The target was a NUDIX domain-containing protein from Paenibacillus, with this sequence: MQVQAKIYDLKDVSAEQLHYVVVMPRMNGKWLVCRHAERRTWEFAGGHIEPGETPEEAARRELYEETGTRSCELHAVAVYSVSREGEDESFGMLFYADIREIGRLPAFEMAETRLVAELPELLTYPTIYPVLYGCIADWLRSGAMPHYSERLL

The starting binder was a 93-residue minibinder: QDEEDIEEAFEELEEMLEELAEAGESGDESEFFDKMDEFNDQLAELKEAIKRQGLEGNSSIREAFAELKRLFRRFMARLRRQNRERARRNSNQ

The site on the target combined a helical stretch from Glu57 to Glu65, which included Arg61 and Tyr64, with Arg70 on a strand and loops around Glu53, Phe108 and Leu152. The binder met it with its second and third helices. Every structure and every effect on binding described here was computed, and none was measured in an experiment.

## Design 1: position 73

With glutamate in place of the binder's Arg73, predicted binding went down. The arginine had formed salt bridges with the target's Glu50, Glu62 and Glu65, despite lying near the target's Arg61. The variant had no reliable pose, so its contacts were unknown, but an acid among those acids would probably be repelled.

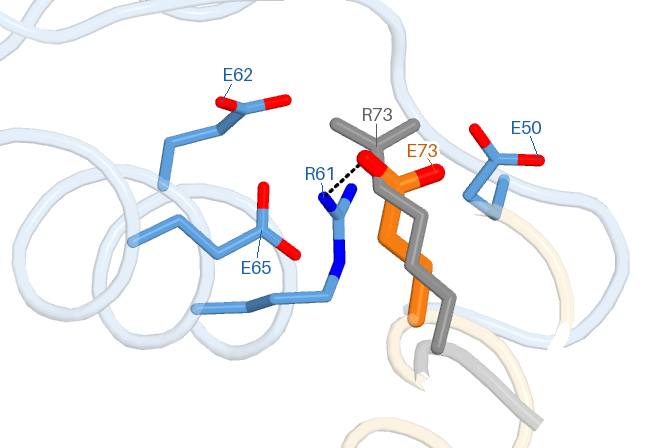
Glutamate in place of Arg73 with the target's Glu50, Arg61, Glu62 and Glu65, showing the old side chain in gray, the new one in orange and target residues in blue. Only one of the repeated predictions is pictured each time, with dashes for its possible hydrogen bonds; the text goes by what most predictions agree on, which may be fewer bonds.

## Design 2: positions 29 and 73

For the variant with tryptophan in place of both Glu29 and Arg73, the predicted affinity declined. The binder's Glu29 had rested on the target's Leu152. Again the model could not place the binder with confidence. Losing the positive charge at 73 was a plausible cause, though the two edits could not be separated.

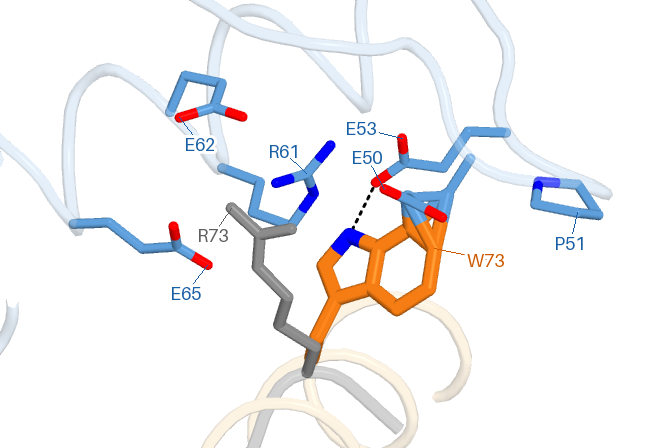
Tryptophan in place of Arg73, with target residues including Glu50, Arg61, Glu62 and Glu65.

## Design 3: position 33

One would expect a binder with glutamate in place of Phe33 to bind more weakly than the running best, still the starting design. The phenylalanine had lain against the target's Arg70, Leu152 and Leu153. Glutamate kept only Arg70, now with a salt bridge. That charge pair apparently did not make up for the missing aromatic ring.

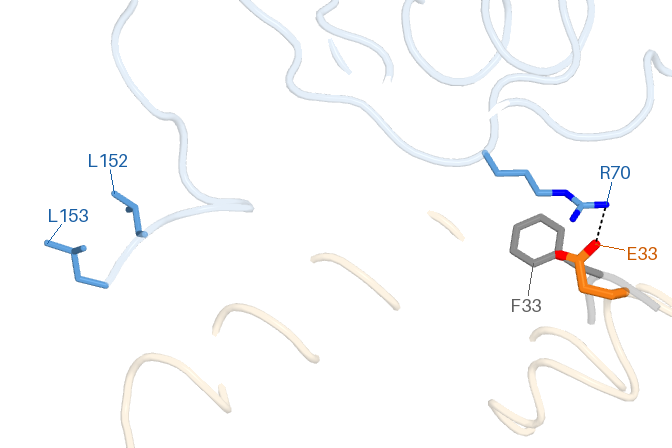
Glutamate in place of Phe33, with the target's Arg70, Leu152 and Leu153.

## Design 4: positions 62 and 69

With alanine in place of Arg62 and arginine in place of Lys69, modelled binding fell sharply. The binder's Arg62 had paired with the target's Glu38, while Lys69 had paired with Glu65 and Glu109 and leaned on Phe108. No dependable pose emerged, leaving it unclear whether the lost charge or the bulkier one mattered more.

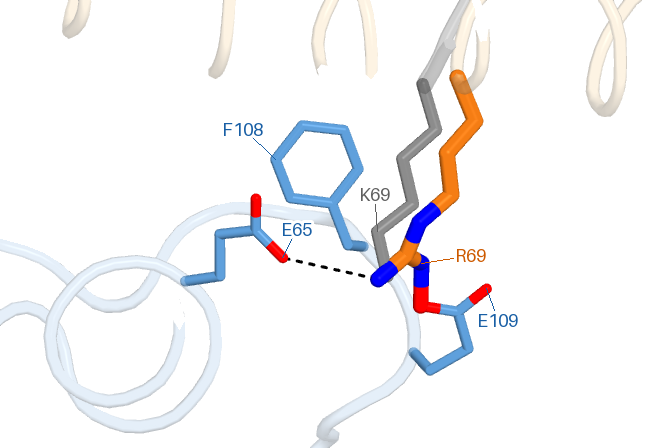
Arginine in place of Lys69, with the target's Glu65, Phe108 and Glu109.

## Design 5: position 33

For the variant with tryptophan in place of Phe33, the computed affinity improved. The larger ring stayed on the target's Arg70 and reached Tyr64, while leaving Leu152 and Leu153. Since glutamate had also left those leucines, the likely difference was a broad aromatic face, which suits both a tyrosine and the flat end of an arginine. This design became the running best.

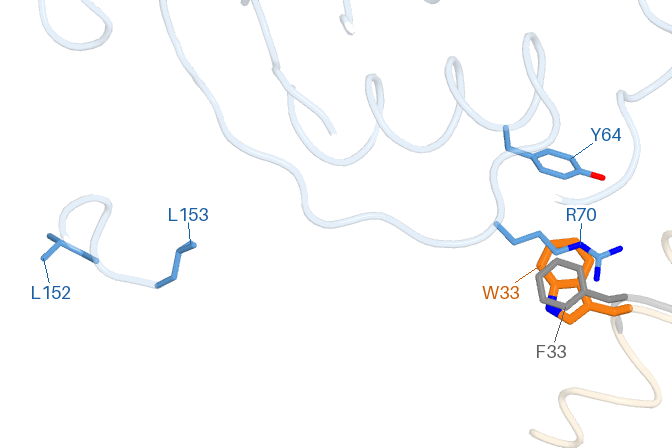
Tryptophan in place of Phe33, with the target's Tyr64, Arg70, Leu152 and Leu153.

## Design 6: positions 80 and 84

One would expect the design with leucine in place of Arg80 and glutamate in place of Arg84 to bind far more tightly than the running best. The binder's Arg80 had paired with the target's Glu53 but sat close to the like charge of Arg61. Leucine instead nestled against Glu57, Arg60, Arg61 and Leu153. Glu84 touched the target's Arg151, although it turned a salt bridge with Glu57 into a meeting of like charges.

Elsewhere, the binder's Trp33 and Met76 gained contact with Leu153, and its Arg81 hydrogen-bonded to the backbone of the target's Gly52. Closer packing and less crowding of positive charge may have explained the gain, but neither edit was tried alone. Both were carried forward.

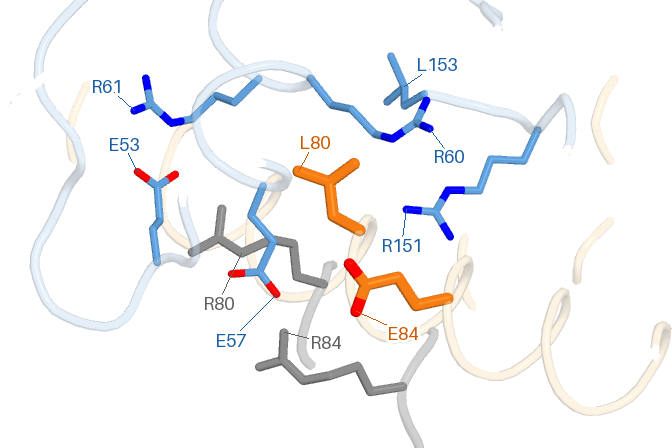
Leucine in place of Arg80 and glutamate in place of Arg84, with the target's Glu53, Glu57, Arg60, Arg61, Arg151 and Leu153.

## Design 7: positions 37 and 40

With tyrosine in place of Asp37 and tryptophan in place of Asn40, predicted binding dropped steeply. The binder's Asp37 had formed a salt bridge with the target's Arg70, and Asn40 had hydrogen-bonded to Tyr64 and touched Pro106. The variant's pose was too uncertain to read, but large rings may not have fitted where small polar groups had been.

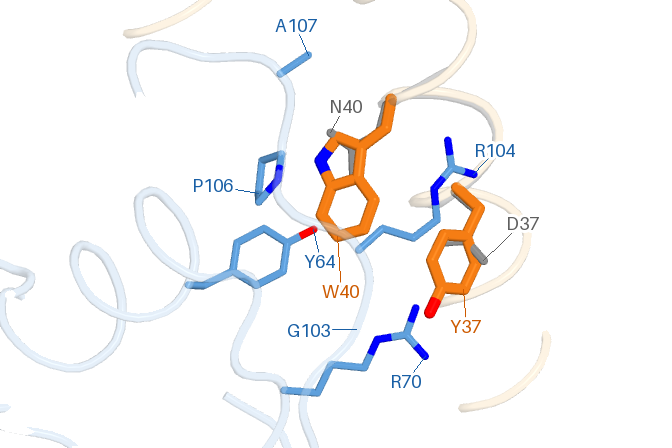
Tyrosine in place of Asp37 and tryptophan in place of Asn40, laid onto the earlier design's pose, with target residues including Tyr64, Arg70, Arg104 and Pro106.

## Design 8: positions 40 and 47

For the variant with serine in place of Asn40 and leucine in place of Lys47, the modelled affinity declined. Serine stayed on the target's Pro106 and traded the hydrogen bond to Tyr64 for one to the backbone of Ala107. The binder's Lys47 had hydrogen-bonded to the backbone of Ala107 and Phe108, whereas leucine, which has no side-chain donor, only grazed Ala107. Losing that hold on the loop may have been the cost.

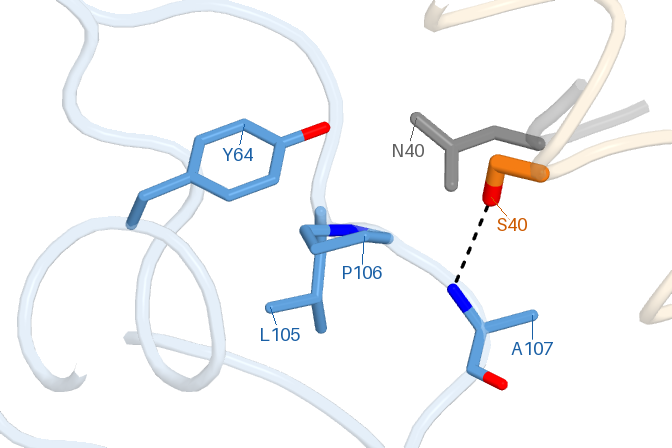
Serine in place of Asn40, with the target's Tyr64, Leu105, Pro106 and Ala107.

## Design 9: positions 36 and 81

One would expect asparagine in place of Met36, together with lysine in place of Arg81, to leave binding far weaker than in the running best. Lysine kept the arginine's links to the target's Gly52 and Glu57. Asparagine replaced methionine's packing against the target's Tyr64 with a hydrogen bond, and the binder's Asn40 and Met76 lost their own contacts with that tyrosine. Suspicion therefore fell on position 36, without proof.

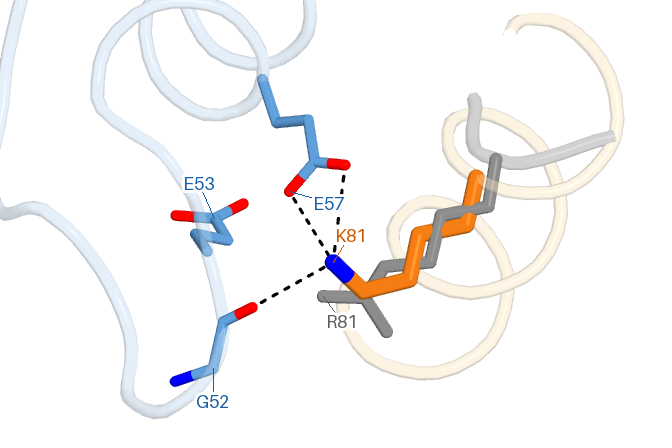
Lysine in place of Arg81, with the target's Gly52, Glu53 and Glu57.

## Design 10: positions 76 and 77

With phenylalanine in place of Met76 and valine in place of Ala77, computed binding went up. Phenylalanine kept methionine's contacts with the target's Arg61 and Tyr64 and shifted from Leu153 to Leu152. Valine reached the target's Glu53, where alanine had made no lasting contact. The binder's Asp37 also gained a salt bridge with the target's Arg104, while its Lys69 lost one with Glu65. Added nonpolar bulk probably filled the interface better, though the credit could not be divided. This design became the running best.

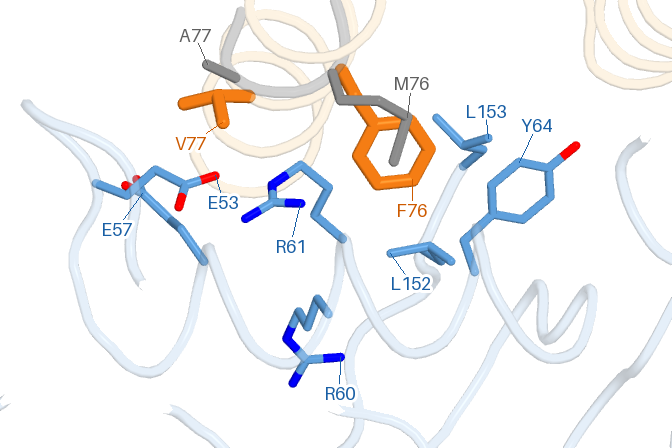
Phenylalanine in place of Met76 and valine in place of Ala77, with target residues including Glu53, Arg61, Tyr64, Leu152 and Leu153.

## Design 11: position 40

For the variant with serine in place of Asn40 as its only edit, the predicted affinity held about steady, and the running best was retained. Serine kept the contacts with the target's Pro106 and the Ala107 backbone but lost the hydrogen bond to Tyr64, which thus seemed dispensable. This pointed to Leu47 as the trouble in design 8, although the background had since changed.

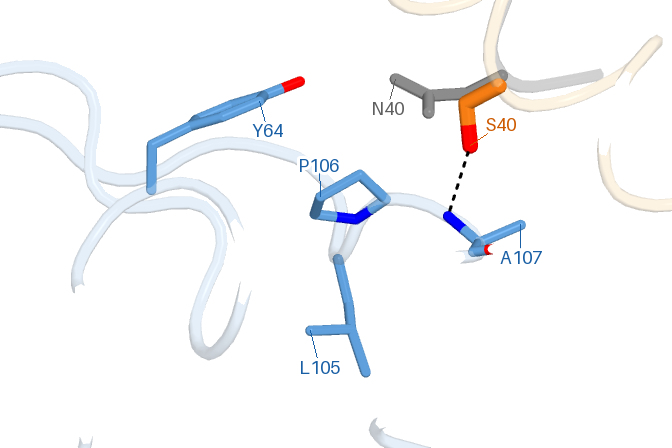
Serine in place of Asn40, with the target's Tyr64, Leu105, Pro106 and Ala107.

## Design 12: positions 11 and 36

One would expect the variant with arginine in place of Glu11 and histidine in place of Met36 to bind much more weakly than the running best. Position 11, on the binder's first helix, had no steady contact with the target either way. Histidine still touched the target's Tyr64 and added a hydrogen bond to it. Meanwhile the binder's Asn40 lost its bond to that tyrosine, and Asp37 lost its salt bridge with the target's Arg70.

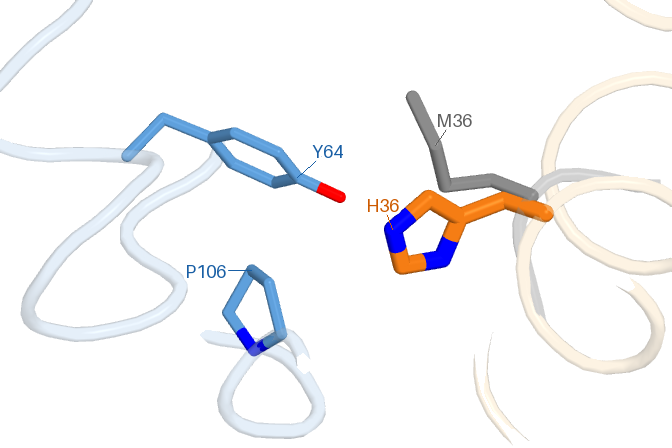
Histidine in place of Met36, with the target's Tyr64 and Pro106.

## Design 13: position 36

With histidine in place of Met36 and nothing else changed, modelled binding again plunged, so this edit sufficed by itself. Histidine bonded to the target's Tyr64, and the binder's Asn40 and Asp37 lost the same links as before. Taken with the asparagine variant, this suggested that the spot beside Tyr64 preferred a flexible, nonpolar side chain to a hydrogen-bonding one.

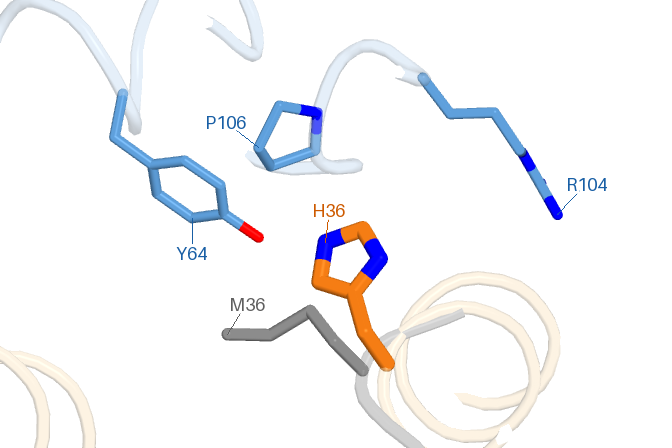
Histidine in place of Met36, with the target's Tyr64, Arg104 and Pro106.

## Design 14: positions 42 and 62

For the variant with histidine in place of Gln42 and methionine in place of Arg62, the computed affinity was essentially unchanged. Neither binder position held a steady contact before or after, as Arg62 had by then left the target's Glu38. The binder's Asp37 lost its salt bridge with the target's Arg104 at no evident cost. The edits were not kept.

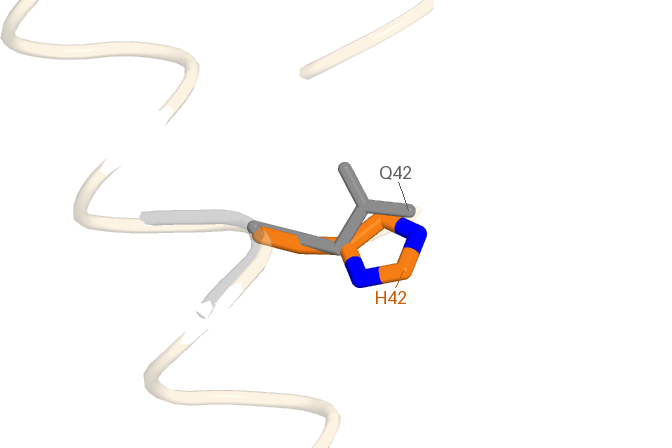
Histidine in place of Gln42, with no target residue near enough to be drawn.

## Design 15: positions 36 and 88

One would expect histidine in place of Met36, with alanine in place of Arg88, to bind far less tightly than the running best. The binder's position 88 made no lasting contact in either form. Histidine once more hydrogen-bonded to the target's Tyr64 while Asn40 let go of it. This time the salt bridge from Asp37 to the target's Arg70 survived, so its loss was unlikely to be the whole reason histidine fared poorly.

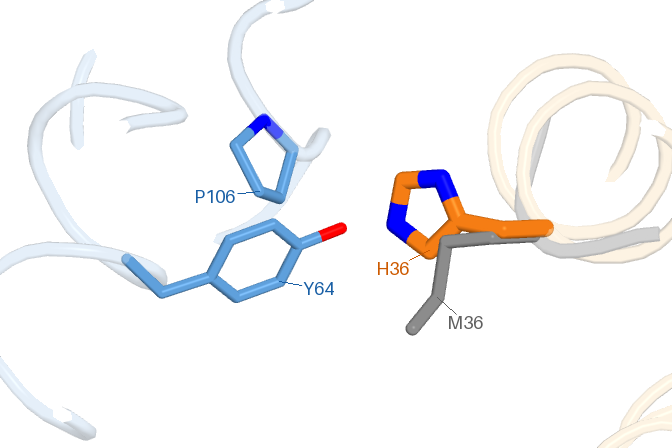
Histidine in place of Met36, with the target's Tyr64 and Pro106.

## What the target wanted

The best design overall was design 10, which carried Trp33, Phe76, Val77, Leu80 and Glu84. Its interface was modelled with confidence, and it was predicted to bind far better than the start.

Its sequence was: QDEEDIEEAFEELEEMLEELAEAGESGDESEFWDKMDEFNDQLAELKEAIKRQGLEGNSSIREAFAELKRLFRRFFVRLLRQNEERARRNSNQ

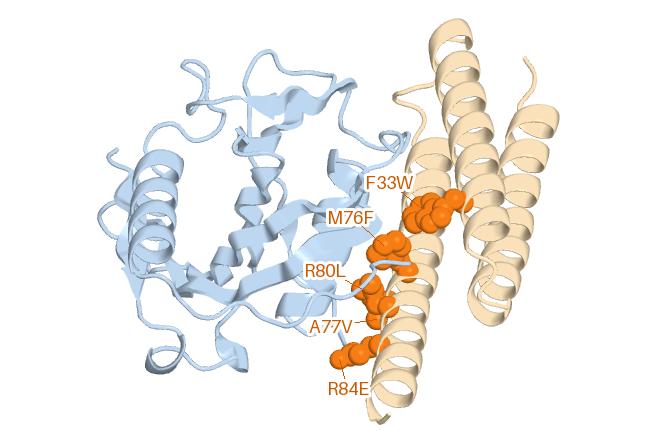
The whole final complex, with the target pale blue, the binder pale orange and the side chains that differ from the start as orange spheres.

The predictions favored a nonpolar core around the target's Tyr64, with tryptophan at binder position 33, methionine at 36 and phenylalanine at 76, alongside the untested Phe72. Valine at 77 and leucine at 80 extended that surface toward the target's Glu53 and Arg60, though each arrived with another edit.

Around the core, they favored keeping the binder's Arg73 against the target's glutamates and, less certainly, Asp37 against the target's arginines, Lys47 on the Ala107 and Phe108 backbone, and Lys69 beside Glu109. Position 40 accepted either asparagine or serine. The things to avoid were an acid at 33 or 73, large rings at 37 and 40 together, and a polar side chain at 36, even one that gained a hydrogen bond.